Shaping a Two-Helix Minibinder for an Acetobacter ANTAR Domain Protein

The target, an ANTAR domain-containing protein from Acetobacter: MRNIAEEARLTARNAGLMLALQLAVGMLSRRDQAELARILSARAKADRHKVDVHDALEIVSDLLTPTSLKQG

The starting binder, 90 residues long: SKEEEIEEIEREIEILSIIIKILEKGKRIHEILIEELEEEIKESEGEERERKERALRIVRRDYVQFSVYAEALRQVRERREEELEELEEE

Computed backbone of the complex, before any changes:
Amino acid sequence: MRNIAEEARLTARNAGLMLALQLAVGMLSRRDQAELARILSARAKADRHKVDVHDALEIVSDLLTPTSLKQG
Amino acid sequence: SKEEEIEEIEREIEILSIIIKILEKGKRIHEILIEELEEEIKESEGEERERKERALRIVRRDYVQFSVYAEALRQVRERREEELEELEEE
């Protein structure tokens, strides 16, 4: 039971950090978001045989949903 | 105008720098967690050890995420810094 609570804490912390990263990426300009996406996609393709990297980058594609707070 | 372009690039660099700093802090936090889990695993056996090894995989995956994002954003920032330098020389 104590180990279940610790796992839940780690999971909640990770979810919070991922949300913060997604919001922060959304503050980038549109061109910077696009360039970030290109670099991350190229890295995922290059490292697709490294299981830890592949899993990490596969989830990250959802974090690159374009959001911009800049108005023209 | 050239002044408006410079200000826009400076703003982009500022935002990139803030995000990179957050990612570097996240990296340090995960390095500490990894070290703690590795020590706990050495003293664990059976089912407890297996649970901690699964937690370690999660923490290491998250560490890789922060590292890859930080490196990618540093590349973007470097290009914006190069653009700014070129504009200021004109």
């Amino acid at each position: 039971m104590r180990n279940i609570a610790e796992e839940a804490r780690l999971t909640a912390r990770n979810a919070g950090l991922m949300l913060a990263l997604q919001l922060a990426v959304g503050m980038l300009s549109r061109r910077d978001q696009a360039e970030l996406a290109r670099i991350l996609s190229a890295r995922a393709k290059a490292d697709r045989h490294k299981v830890d990297v592949h899993d990490a980058l596969e989830i990250v594609s959802d974090l690159l949903t374009p959001t911009s707070l800049k108005q023209g | 105008s050239k002044e408006e372009e410079i200000e826009e690039i400076e703003r982009e660099i500022e935002i990139l720098s803030i995000i990179i700093k957050i990612l570097e802090k996240g990296k340090r936090i995960h390095e500490i967690l990894i070290e703690e889990l590795e020590e706990e695993i050495k003293e664990s056996e059976g089912e407890e050890r297996e649970r901690k090894e699964r937690a370690l995989r999660i923490v290491r995956r998250d560490y890789v995420q922060f590292s890859v994002y930080a490196e990618a954003l540093r590349q973007v920032r470097e290009r914006r810094e190069e653009e700014l330098e070129e504009l200021e020389e004109e």

The site is mostly helical. Its middle is hydrophobic, with target residues such as Leu21, Leu28, Leu36, Ile39 and Leu40. Arg31, Asp32 and Glu35 form a charged rim, and more polar residues lie toward the target's N-terminus. Every structure and binding effect here comes from computation, not experiment. Each trial alters the parent sequence, the best design so far.

The first trial makes R54W, V76I and E83F in the binder's second helix, where Arg54 grazes target Glu7, Val76 rests on Asp32 and Glu35, and Glu83 pairs with Arg31. Do these changes hurt binding? Yes, it is predicted to weaken. Ile76 reaches target Leu36 and Ile39, but neither aromatic finds a steady partner. Trading a salt bridge for idle rings may explain the loss.

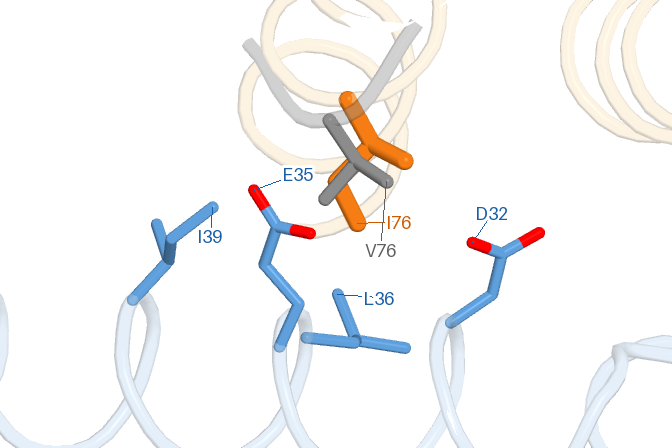
V76I beside target Asp32, Glu35, Leu36 and Ile39, with the old side chain gray, the new one orange and target residues blue. Throughout, dashed lines are the polar contacts of just the one model drawn; a bond that most other predictions lack is treated as absent in the text.

Now take E12L, L16F, R61P and Y69F. Binder Glu12 bonds with target Ser29 and Arg31, Leu16 touches Leu28, Arg61 brushes Asn14 and Ala56, and Tyr69 sits against Leu21, Leu40 and Leu63. Is this variant worth synthesizing for tighter binding? No, it is predicted to bind far worse, and no reliable complex emerges. Proline disrupts helices, making it one suspect among the four.

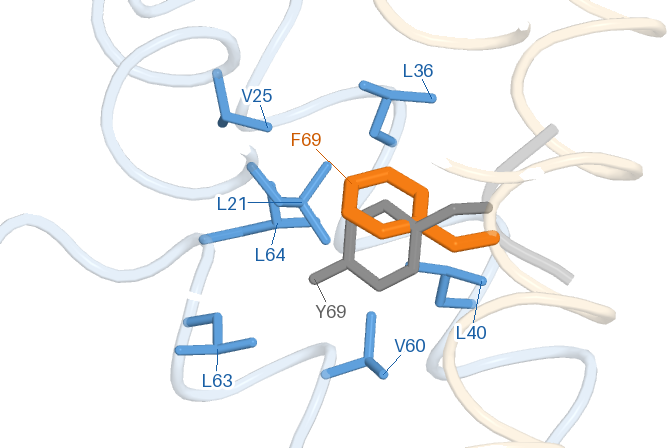
Y69F among target Leu21, Val25, Leu36, Leu40, Val60, Leu63 and Leu64.

Consider E12W, D62T, V68W and E83H. The binder's Glu12 and Glu83 both pair with target Arg31, while Asp62 touches Asn14 and Val68 touches Leu57. Would you say this binds more tightly or more loosely than the parent sequence? Far more loosely in the prediction, with no trustworthy placement. Removing both acids from Arg31 could be responsible, as could the bulky tryptophans.

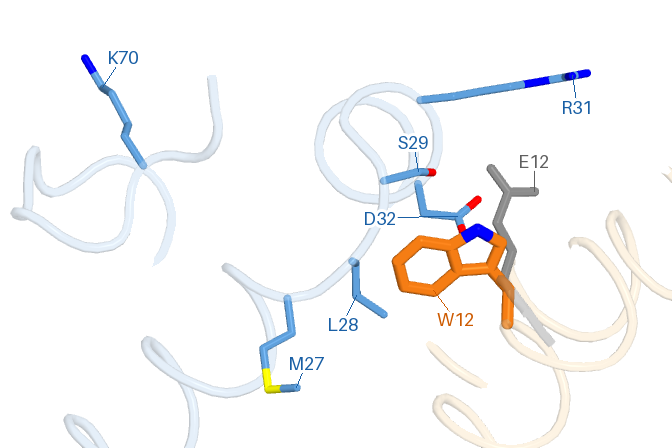
E12W near target Met27, Leu28, Ser29, Arg31 and Asp32.

Next come E12I, H30L, F66L and L73A. Besides the polar bonds of Glu12, these alter binder His30 and Phe66, both near target Leu17, and Leu73, which rests on Leu36. Does binding suffer? Yes, the modelled binding is weaker. The binder shifts: Ile12 meets target Leu28 and Asp32, Leu30 and Leu66 make no lasting contact, and Ala73 hardly reaches Leu36. Thinner packing and lost polar bonds may both contribute.

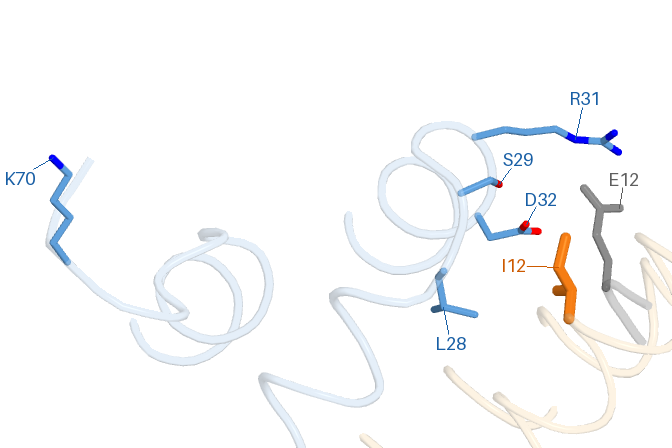
E12I near target Leu28, Ser29, Arg31 and Asp32.

R51D reverses a charge in the second helix, where binder Arg51 touches target Asn3. Is it worth making? Probably not; predicted binding looks unchanged. Aspartate touches Asn3 too, suggesting that this contact depends little on charge.

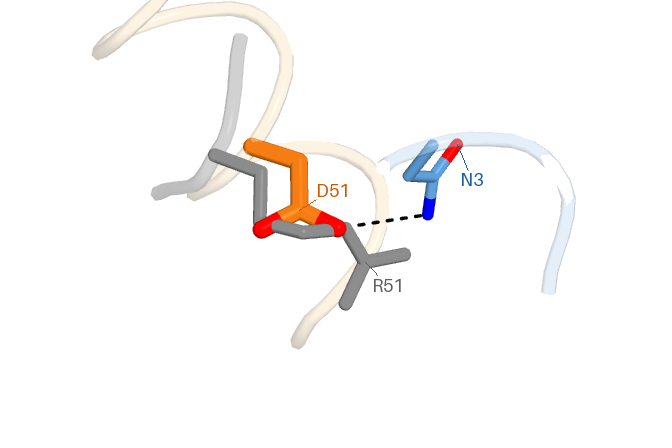
R51D beside target Asn3.

Try E12P, R79A and R80F, all facing the charged rim. Binder Glu12 pairs with target Arg31, Arg79 with Glu35, and Arg80 with Asp32 and Glu35. Tighter or looser? Much looser, the calculation says, and the binder has no dependable position. Stripping these charges while putting proline into a helix is probably too much together.

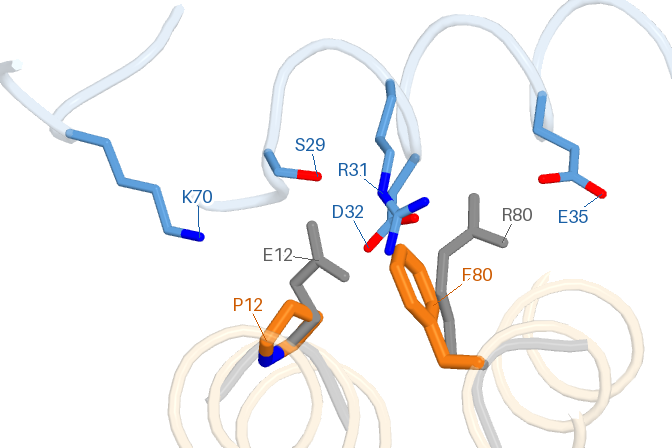
R80F and E12P laid onto the parent's pose, near target Ser29, Arg31, Asp32 and Glu35.

L33E changes a first-helix leucine that only skims target Arg13. Does it hurt binding? No, it is predicted to help. Glu33 forms a salt bridge with Arg13, and binder Ile58 gains contact with target Glu7. An acid likely suits this positive neighbor better than a hydrocarbon does. L33E joins the parent sequence.

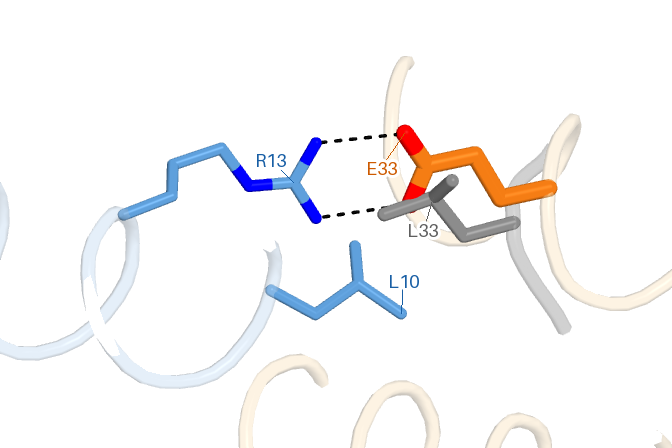
L33E beside target Leu10 and Arg13.

V76I now appears alone, enlarging the binder valine that lies on target Asp32 and Glu35. Is it worth synthesizing? Probably not; computed binding is about the same. Ile76 exchanges Asp32 for Leu36 and Ile39, but binder Ala72 loses target Leu40, so gains and losses may cancel. The result also points toward the aromatic changes as the trouble in the first trial.

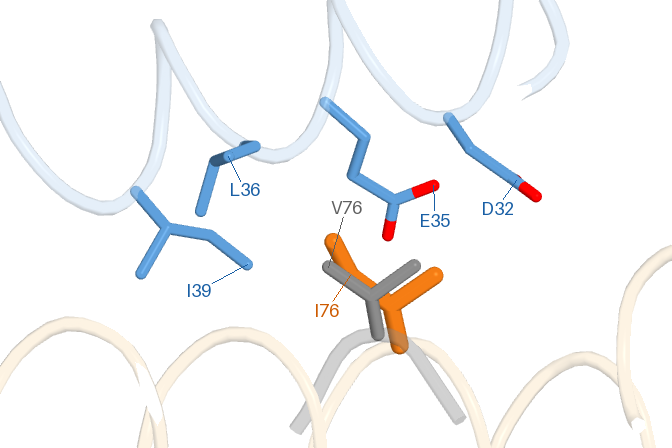
V76I among target Asp32, Glu35, Leu36 and Ile39.

R80H replaces the binder arginine that bridges target Asp32 and Glu35 while lying near the like charge of Arg31. Does the variant hold more tightly or more loosely? More loosely, as modelled. His80 hydrogen-bonds to Asp32, but the salt bridges vanish. Shorter and mostly neutral, histidine apparently cannot serve both acids.

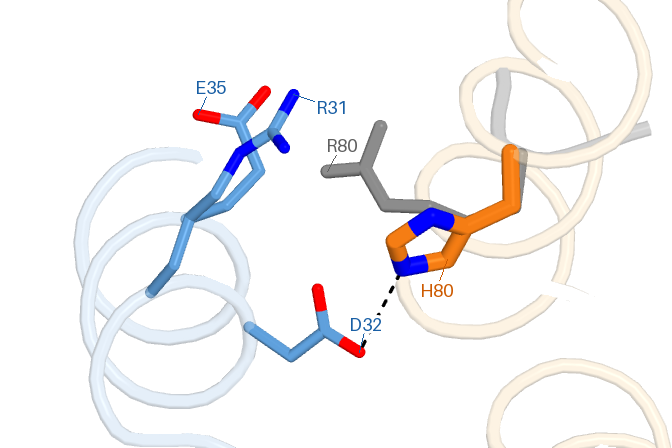
R80H beside target Arg31, Asp32 and Glu35.

E83D shortens the binder acid that pairs with target Arg31. Does that harm binding? No, the prediction is essentially unchanged. Asp83 scarcely reaches Arg31, so this bridge seems dispensable, perhaps because binder Glu12 also pairs with that arginine.

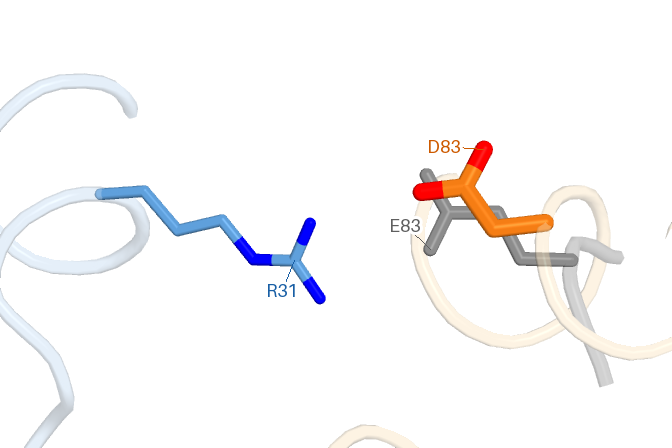
E83D beside target Arg31.

H30K changes a first-helix histidine lightly touching target Arg13 and Leu17. Should we make it? No, it is expected to bind worse. Lys30 only grazes Leu17, and binder Gln65 loses a hydrogen bond to target Asn14. A positive charge near Arg13 may be unwelcome, though the contacts do not establish that.

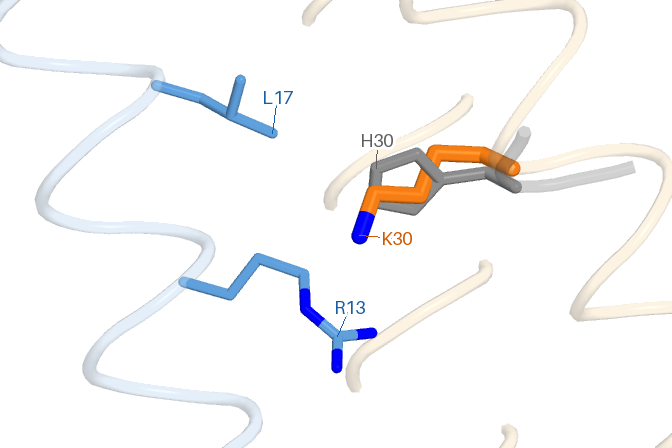
H30K near target Arg13 and Leu17.

Take E33M, R54L, V68D and Y69E together. Binder Glu33 and Arg54 pair with target Arg13 and Glu7, respectively; Val68 touches Arg43 and Leu57, and Tyr69 nestles among leucines. Is the grip tighter or looser? It is predicted to be far looser, with no credible arrangement of the chains. Burying acids in the hydrophobic middle is probably costly, on top of removing salt bridges.

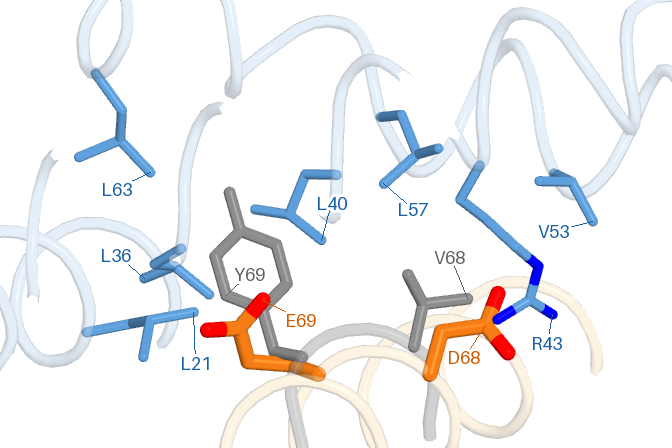
Y69E and V68D laid onto the parent's pose, near target Leu21, Leu36, Leu40, Arg43 and Leu57.

Now for E36Q, R51W and A72L. Binder Glu36 has no regular partner, Arg51 brushes target Glu7, and Ala72 fits against Ile39 and Leu40. Do these changes hurt? Yes, predicted binding falls sharply. Gln36 stays free, Trp51 meets target Asn3 and Glu6, and Leu72 adds Leu36, while binder Val64 and Gln75 lose contacts. Leucine may wedge the helix outward, though it is not tested alone.

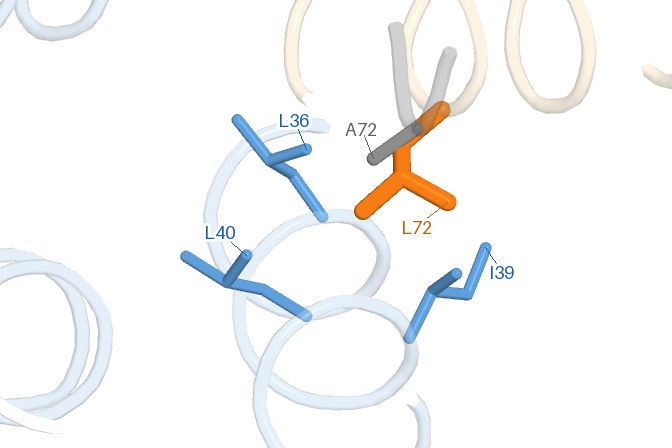
A72L against target Leu36, Ile39 and Leu40.

E48D, V64A, L73Y and E83H all fall in the second helix. Binder Glu48 is unengaged, Val64 covers target Asp52, Val53 and Ala56, Leu73 touches Leu36, and Glu83 pairs with Arg31. Is this one worth making? No, its computed binding is much worse. Tyr73 adds target Leu28, but the other three make no steady contact, and binder Arg54 loses its bridge to target Glu7. Uncovering the patch beneath Val64 is one plausible cost.

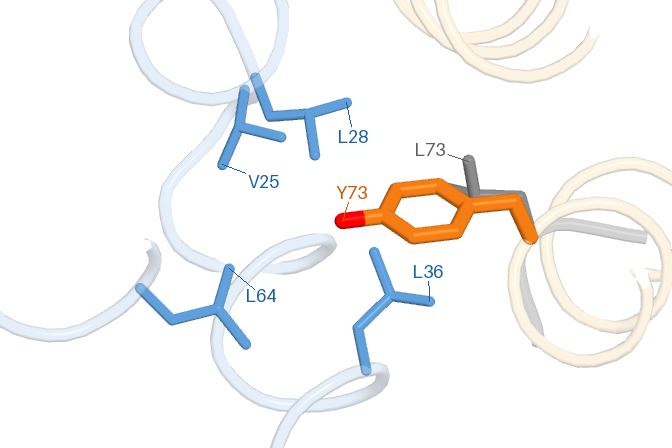
L73Y among target Val25, Leu28, Leu36 and Leu64.

Consider E36Y, A55L, V68A and Y69V. Binder Glu36 is free, Ala55 skims target Glu7 and Leu10, Val68 touches Arg43 and Leu57, and Tyr69 meets Leu21, Leu40 and Leu63. More tightly bound, or more loosely? More tightly, by prediction. Tyr36 hydrogen-bonds to target Glu6, and Leu55 settles on Glu7 and Leu10. Ala68 makes only slight contact, while Val69 fits among target Leu21, Leu36, Leu40, Val60 and Leu64. Smaller central residues may let the helix seat better as Leu55 fills a gap, but the credit cannot be divided. All four enter the parent sequence.

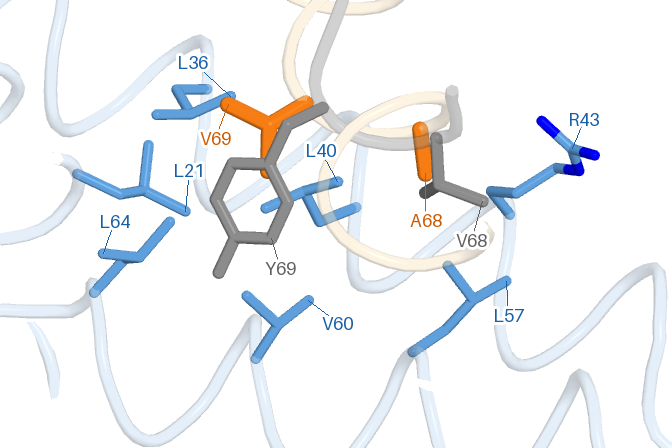
Y69V and V68A among target Leu21, Leu36, Leu40, Arg43, Leu57, Val60 and Leu64.

Next are I19W, L37D, L73Y and V76D. Binder Ile19 lies on target Ala24 and Leu28, Leu37 grazes Leu10, Leu73 touches Leu36, and Val76 rests on Asp32 and Glu35. Is binding harmed? Yes, severely in the model, which finds no convincing complex. The rings may crowd each other near target Leu28, and Asp76 would face acids that repel it.

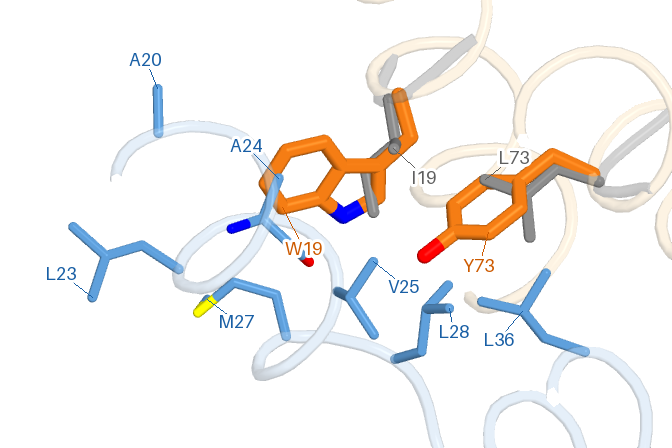
I19W and L73Y laid onto the parent's pose, near target Ala24, Val25, Met27, Leu28 and Leu36.

Take I19Q, Y36E and Q65M. Binder Ile19 contacts target Ala24 and Leu28, Tyr36 bonds to Glu6, and Gln65 touches Val60 and bonds to the backbone of Ala56. Is this worth synthesizing? Likely yes; binding is predicted to improve. Gln19 keeps the old partners and adds target Met27, the restored Glu36 pairs with Arg2, and Met65 spreads across Met18, Ala56, Ile59 and Val60. Flexible, nonpolar methionine plausibly suits that patch, though no change is isolated. All three are carried forward.

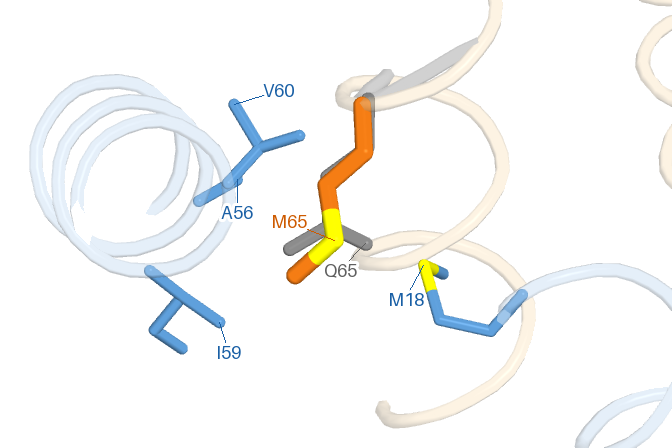
Q65M against target Met18, Ala56, Ile59 and Val60.

Now try E40D, R51Q, D62V and A72H. Binder Glu40 pairs with target Arg2, Arg51 pairs with Glu7, Asp62 touches Met18, and Ala72 abuts Ile39. Tighter than the parent sequence, or looser? Far looser in the prediction, with no reliable docking. Disturbed salt bridges could contribute, and histidine, like leucine earlier, may be too large at position 72.

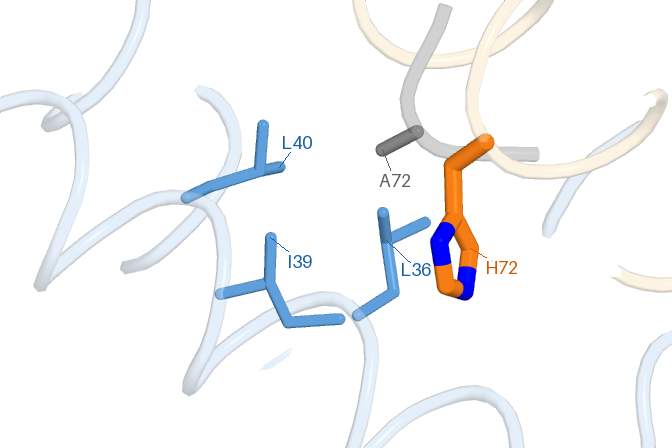
A72H near target Leu36, Ile39 and Leu40.

The best design overall carries I19Q, L33E, A55L, Q65M, V68A and Y69V. Its modelled interface is confident, and it is predicted to bind far better than the starting binder.

Its sequence: SKEEEIEEIEREIEILSIQIKILEKGKRIHEIEIEELEEEIKESEGEERERKERLLRIVRRDYVMFSAVAEALRQVRERREEELEELEEE

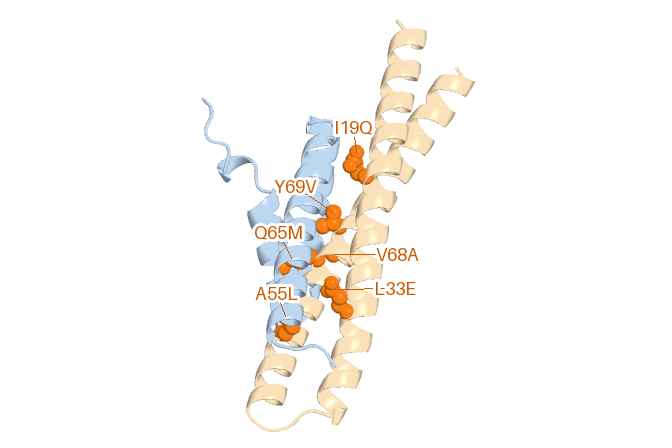
The whole final complex, with the target pale blue, the binder pale orange and side chains that differ from the start as orange spheres.

What does this target want? Across its hydrophobic middle, the predictions favor nonpolar side chains of fitting size: binder Val64 and Met65 around target Ala56, Phe66 on Leu17, Met18 and Leu21, Val69 and Leu73 on Leu36, and small alanines at 68 and 72. Binder Ile15, Leu16 and Gln19 cover target Leu28, and Leu55 covers Leu10. These preferences rest on modelled contacts and grouped changes.

At the edges, the predictions favor complementary charge. The clearest cases are an acid at binder position 33 for target Arg13 and arginine at 80 for Asp32 and Glu35. Binder Glu12, Arg79, Glu36 and Glu40 add further salt bridges, while 76 tolerates isoleucine and 83 aspartate. The predictions disfavor lysine at 30 and, less certainly, helical prolines, acids at 68, 69 or 76, and added bulk at 19, 68, 72 or 73.